The target is bacterial arsenate reductase: MSPCTIYHNPQCSTSRNALALMRERGVEPQIIEYLKTPPDRATLQSLIAASGRPVSDFVRRKEALFDELNLGGESVTDAERLDALAAHPRLLERPIVVTERGTRLGRPVDAVLDILPPTAA

The starting minibinder is: SFYAYYYMSPEQLLREARRIIRRAERKGINPSFLRRAYEKARRAVERGTFTYEIKENLIEEADDYREALEQ

In silico complex, binder last:
């Protein structure tokens, strides 16, 4: 009965593909447009920890701000990355999908399959 | 690099995407979303309808699978 959630950007093709995949598997998630309703630092930390991926995977390298804040530096800590994500929602990699089976960063989108119900066919 | 994809011609980008698909297949991985993006892009080039949105989707999928394959 736990609600499924996607942290979504409708202008991102990967994010739209993940949402479509969820719907194909019979899941209608709560959609959080994280640019409008940004998760706080504690929520980000919990999502990333649940995903099993490093914090650095959640920091978008494609943003100019990534370079401006030197977020790829070897001396940069996960705490500093989390601070940056909380302060600048546009840095957050998307989509992030949460189901009763777990949490995944949908890159590649196939990573989400493991936490979705099996196909009805 | 990711930015290098944006400077590729459509033909170069399609070749790079196909190379990544072949790598995934050799490792027993089904790169379904990259394959879909590749086919959509290939058809769009043939029809003269290769948009920025189609290009962006192909680049994103290709880079995601390339990273996954690099261990």
């Amino acid at each position: 009965m736990s609600p499924c959630t996607i942290y979504h950007n409708p202008q991102c093709s990967t994010s739209r593909n993940a949402l479509a995949l969820m719907r194909e598997r019979g899941v209608e998630p709560q959609i959080i447009e994280y640019l409008k309703t940004p998760p706080d630092r504690a929520t980000l930390q919990s999502l990333i920890a649940a995903s099993g991926r490093p914090v650095s995977d959640f920091v978008r390298r494609k943003e100019a701000l990534f370079d401006e804040l030197n977020l790829g530096g070897e001396s940069v800590t996960d705490a500093e990355r989390l601070d940056a994500l909380a302060a600048h929602p546009r840095l957050l990699e998307r989509p992030i999908v949460v189901t009763e089976r777990g949490t995944r960063l949908g890159r590649p989108v196939d990573a989400v399959l493991d936490i979705l119900p099996p196909t009805a066919a | 690099s990711f930015y290098a994809y944006y400077y590729m011609s459509p033909e170069q980008l399609l070749r790079e995407a196909r190379r990544i698909i072949r790598r995934a297949e050799r490792k027993g991985i089904n790169p379904s979303f990259l394959r879909r993006a590749y086919e959509k892009a290939r058809r769009a080039v043939e029809r003269g309808t290769f948009t920025y949105e189609i290009k962006e989707n192909l680049i994103e999928e290709a880079d995601d699978y390339r990273e996954a394959l690099e261990q």

All structures and binding effects here are computed predictions, not experimental measurements.

## Design 1

Problem: Classify the predicted effect on affinity of tyrosine in place of the binder's Phe33, arginine in place of Asn57 and proline in place of Glu61: enhancing, neutral or detrimental?

Solution: Detrimental. Originally, Phe33 in helix 3 rests against target Asn17, Val109 and Asp110, while Asn57 in helix 4 hydrogen-bonds to target Ser13. The variant cannot be placed reliably. Proline may distort helix 4, but its effect is not isolated. The starting binder remains the incumbent.

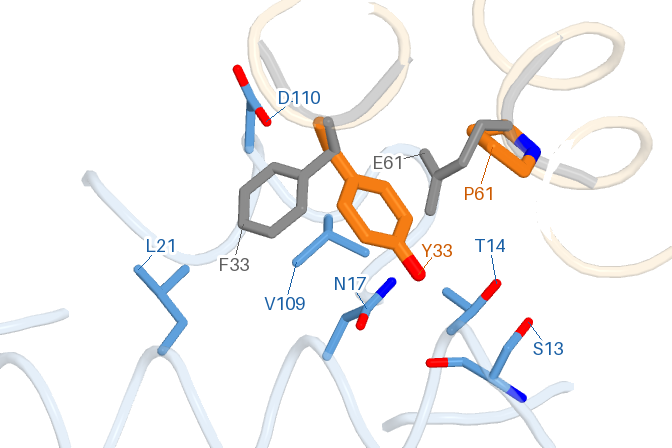
Tyr33 and Pro61 (orange) are overlaid on the old side chains (gray) in the starting pose, near target Thr14, Asn17 and Val109 (blue). In every panel, a dashed line is a polar contact in that particular model; the description keeps to bonds found in a majority of the models.

## Design 2

Problem: How is the computed favourability of binding affected by phenylalanine in place of binder Asn57 and aspartate in place of Glu67?

Solution: It goes down, and the binding geometry becomes uncertain. Phenylalanine cannot reproduce asparagine's hydrogen bond to target Ser13, which may matter more than shortening Glu67, a helix 4 residue that only grazes target Arg61.

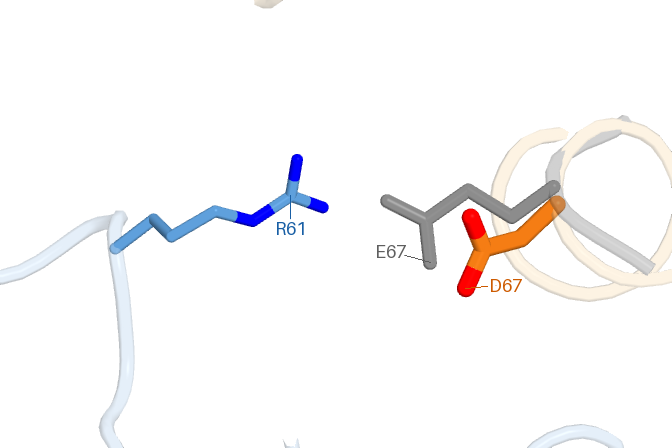
Asp67 is overlaid on the incumbent near target Arg61.

## Design 3

Problem: Evaluate the effect on modelled affinity of tyrosine in place of binder Phe33, aspartate in place of Asn57 and glutamine in place of Tyr65.

Solution: It decreases, with no dependable complex. Tyr65 in helix 4 lies against target Pro108 and hydrogen-bonds to target Asp110, so losing its ring is one plausible cost.

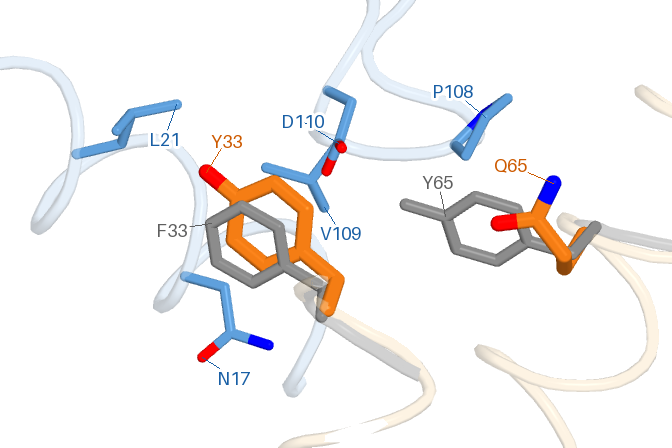
Tyr33 and Gln65 are overlaid on the incumbent near target Pro108, Val109 and Asp110.

## Design 4

Problem: If you try glutamine in place of Glu61 in the binder, what outcome do you anticipate?

Solution: A predicted improvement. Glutamate only brushes target Thr14, Asn17 and Val109, whereas glutamine hydrogen-bonds to Thr14, suggesting that an uncharged residue fits better. Binder Asp64 also gains a hydrogen bond to Thr14, and binder Tyr3 and Asp63 engage target Lys62. This becomes the incumbent.

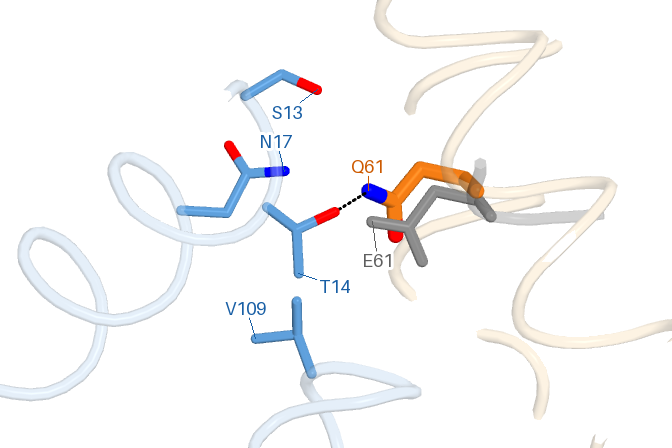
Gln61 replaces glutamate near target Thr14, Asn17 and Val109.

## Design 5

Problem: With tryptophan in place of Phe33 and arginine in place of Glu39, is the binder predicted to be stronger or weaker?

Solution: Much weaker. The incumbent's Phe33 touches target Asn17, Leu21, Val109 and Asp110, while Glu39, also in helix 3, has no lasting target contact. The variant's placement is unresolved, so contacts cannot assign blame.

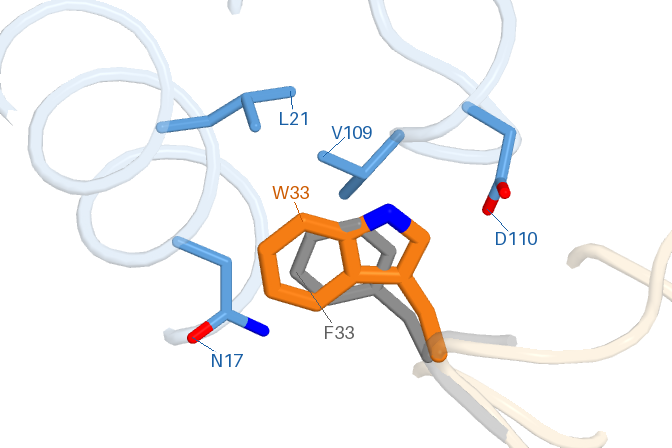
Trp33 is overlaid on the incumbent near target Asn17, Leu21 and Val109.

## Design 6

Problem: Classify the expected effect on affinity of glutamine in place of binder Asn57, lysine in place of Gln61 and aspartate in place of Glu67.

Solution: Strongly detrimental, with no trustworthy docking. In the incumbent, Asn57 hydrogen-bonds to target Ser13 and Asn17, Gln61 to target Thr14, and Glu67 pairs with target Arg61. Altered lengths and an added charge may disrupt this polar network.

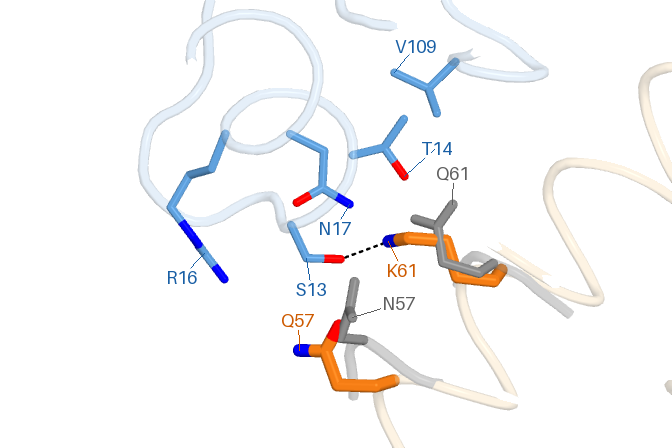
The substituted Lys61 and Gln57 appear near target Ser13, Thr14 and Asn17.

## Design 7

Problem: How does the computed favourability of binding respond to leucine in place of binder Ile29 and tryptophan in place of Phe33?

Solution: It falls sharply. Ile29 lies in a loop without steady target contact, whereas Phe33 sits in the interface. With no convincing bound arrangement, either substitution could be responsible.

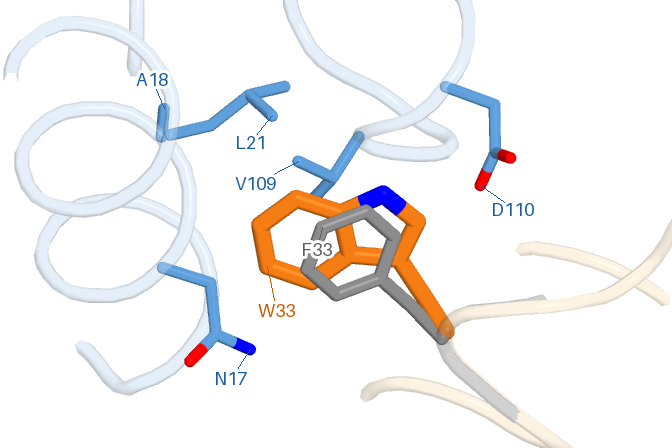
Trp33 is overlaid on the incumbent near target Asn17, Ala18 and Leu21.

## Design 8

Problem: Evaluate the effect on affinity of tyrosine in place of binder Phe2, tryptophan in place of Phe33 and glutamate in place of Lys40.

Solution: Predicted affinity increases, and all three substitutions carry forward. Loop residue Tyr2 still leans on target Lys62, and position 40 in helix 3 stays off the interface. Trp33 retains packing against target Asn17, Leu21 and Val109, though not Asp110. The backbone of binder Ser32 gains a hydrogen bond to target Asp110, and binder Arg36 a salt bridge to target Glu24, while binder Asn57 loses its hydrogen bond to target Ser13. Given designs 5 and 7, tryptophan's success apparently depends on the accompanying substitutions.

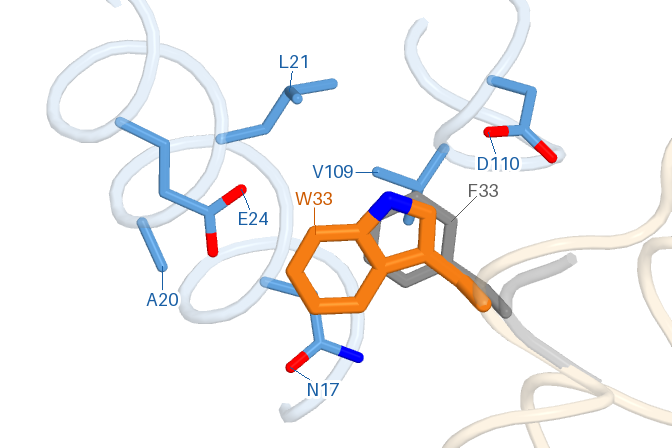
Trp33 replaces phenylalanine near target Asn17, Leu21 and Val109.

## Design 9

Problem: What do you anticipate for binding with methionine in place of binder Asn30?

Solution: A steep predicted decline. Either loop residue merely skims target Asp110, but binder Ser32 loses its side-chain hydrogen bond to that aspartate. Asparagine, which often caps helices, may organise the start of helix 3.

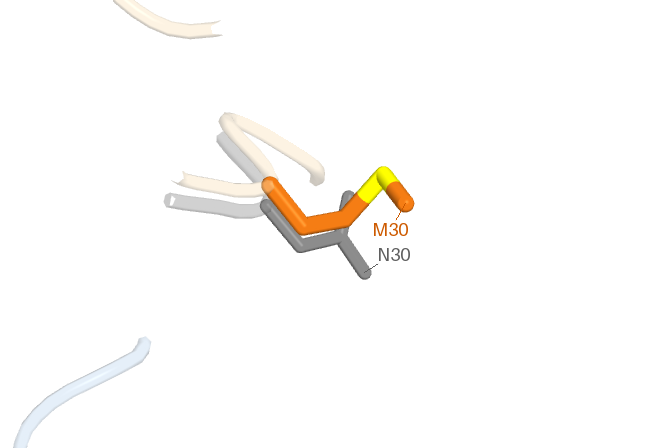
Met30 replaces asparagine in the binder.

## Design 10

Problem: Is a binder with lysine in place of Glu56 and methionine in place of Glu67 expected to be stronger or weaker?

Solution: Far weaker, and its position on the target is unclear. In helix 4, Glu56 hydrogen-bonds to target Ser13, while Glu67 now lacks a steady partner. Lysine cannot accept that bond and might repel target Arg16.

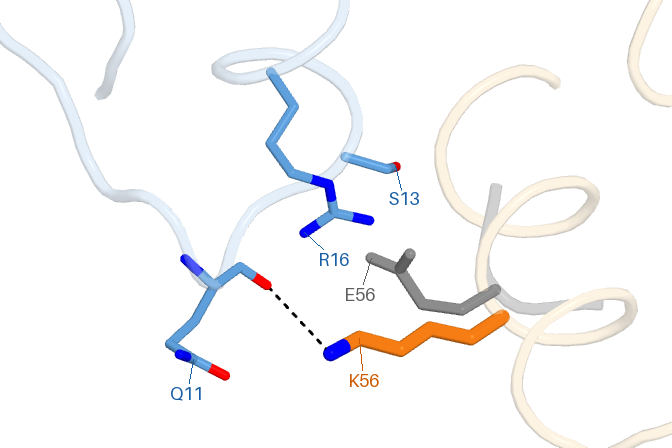
Lys56 replaces glutamate near target Gln11, Ser13 and Arg16.

## Design 11

Problem: Classify the modelled effect on affinity of tyrosine in place of binder Trp33 and aspartate in place of Asn57.

Solution: Detrimental. Tyr33 reaches target Asp110 but gives up Leu21, and Asp57 hydrogen-bonds to target Ser13 instead of Asn17. Binder Ser32 and Arg36 lose their bonds to target Asp110 and Glu24. These losses probably outweigh a new hydrogen bond from binder Tyr3 to the backbone of target Arg61.

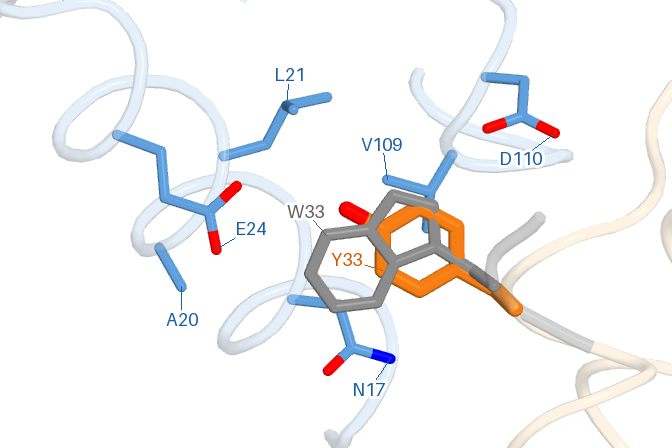
Tyr33 replaces tryptophan near target Leu21, Val109 and Asp110.

## Design 12

Problem: How is the predicted favourability of binding affected by alanine in place of binder Pro31 and arginine in place of Glu39?

Solution: It goes up, and both join the incumbent. Loop position 31 still hardly meets target Asp110, and position 39 has no steady contact. However, binder Asn30 now settles against Asp110, the backbone of binder Trp33 hydrogen-bonds to it, and binder Tyr65 bonds to its backbone. Removing proline may let the loop adjust, though that substitution is not tested alone. Binder Asp63 loses its salt bridge to target Lys62.

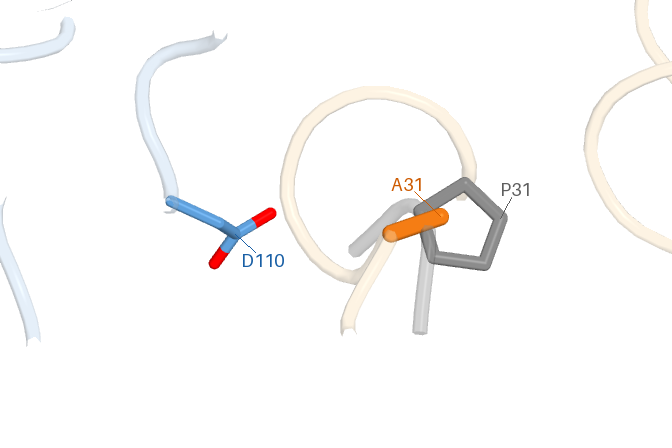
Ala31 replaces proline near target Asp110.

## Design 13

Problem: Evaluate the effect on affinity of leucine in place of binder Asn30, phenylalanine in place of Glu56 and valine in place of Ala68.

Solution: Computed affinity decreases greatly. Leu30 scarcely reaches target Asp110, which loses its hydrogen bonds from binder Ser32 and Trp33. Phe56 forfeits the bond to target Ser13, while Val68 in helix 4 keeps alanine's contact with target Pro108. The polar losses seem to outweigh new contacts with target Leu113 and Lys62.

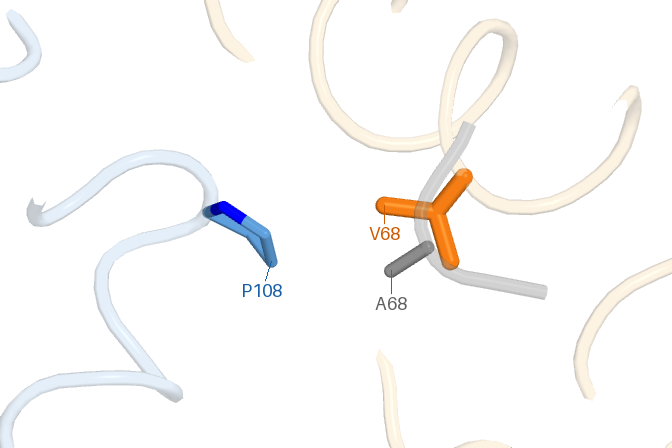
Val68 replaces alanine beside target Pro108.

## Design 14

Problem: If you try only leucine in place of binder Ile29, what do you anticipate for binding?

Solution: A large predicted decline, unexplained by contacts, since neither residue consistently touches the target. Isoleucine's branching may support the loop, which could also bear on design 7.

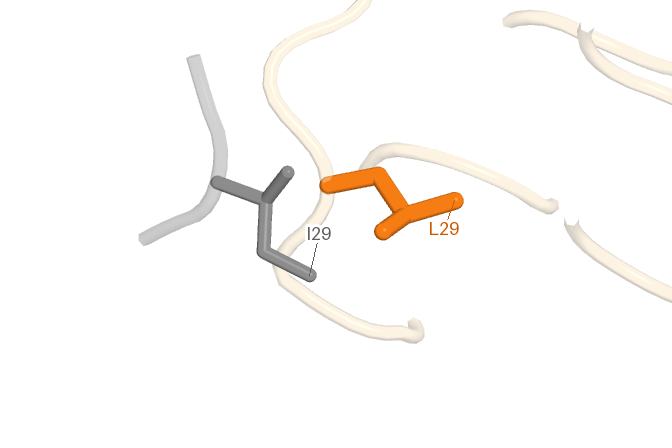
Leu29 replaces isoleucine in the binder.

## Design 15

Problem: With methionine in place of Tyr65, do you call the modelled binder stronger or weaker?

Solution: Much weaker, with no well-defined complex. Tyr65 presses against target Pro108 and Asp110 and hydrogen-bonds to that aspartate's side chain and backbone. Methionine lacks the ring and hydroxyl, which likely explains the loss.

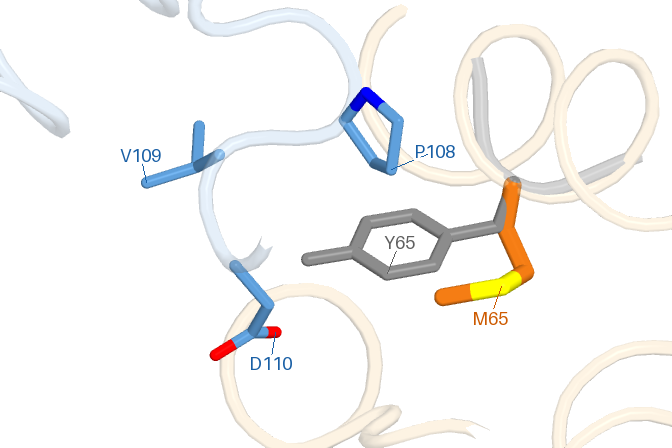
Met65 is overlaid on the incumbent near target Pro108, Val109 and Asp110.

## Design 16

Problem: Classify the predicted effect on affinity of phenylalanine in place of binder Tyr2 and methionine in place of Gln61.

Solution: Enhancing, and both are kept. Either ring at position 2 rests on target Lys62. Met61 trades the hydrogen bond to target Thr14 for packing against Thr14 and Val109, whose methyl groups plausibly suit it, although the credit cannot be separated. Binder Trp33 gains contact with target Glu24, binder Asp63 replaces Glu60 as the salt-bridge partner of target Lys62, and target Ser13 exchanges its hydrogen bond with binder Glu56 for packing with Glu60.

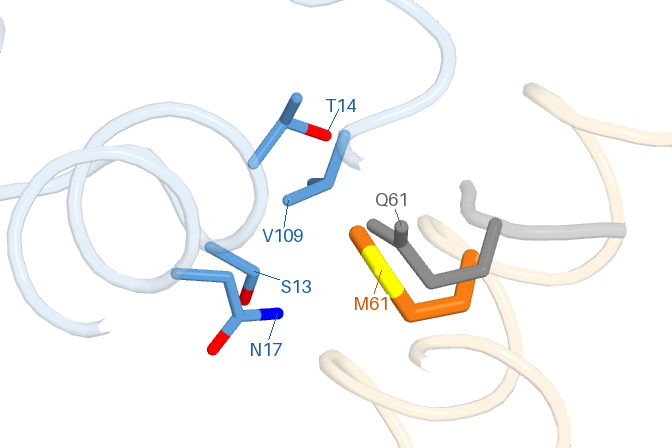
Met61 replaces glutamine near target Thr14 and Val109.

## What this target wants

Design 16 is the best overall, predicted to bind far better than the start. It carries Ala31, Trp33, Arg39, Glu40 and Met61, with Phe2 restored.

Its sequence is: SFYAYYYMSPEQLLREARRIIRRAERKGINASWLRRAYREARRAVERGTFTYEIKENLIEMADDYREALEQ

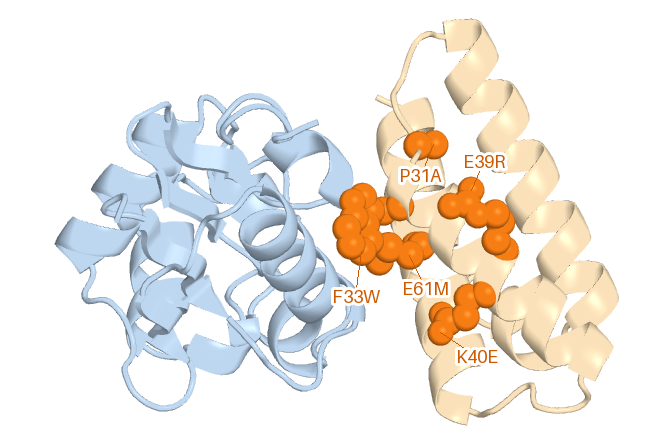
The final complex shows the target in pale blue, the binder in pale orange and side chains differing from the start as orange spheres.

The predictions favour a large aromatic at binder position 33, against target Asn17, Leu21 and Val109, and tyrosine at 65, against target Pro108 and Asp110. Position 61 suits uncharged methionine or glutamine beside target Thr14. Polar contacts surround this core: binder Asn30 and Ser32 meet target Asp110, and binder Asn57 bonds to target Asn17. Binder Arg36 pairs with target Glu24, while the binder's acidic Glu60, Asp63 and Asp64 complement target Arg107 and Lys62.

The predictions disfavour leucine at binder position 29 and methionine at 30 or 65, each costly alone. Every design replacing binder Glu56 or Asn57 also fares worse, though always alongside other substitutions.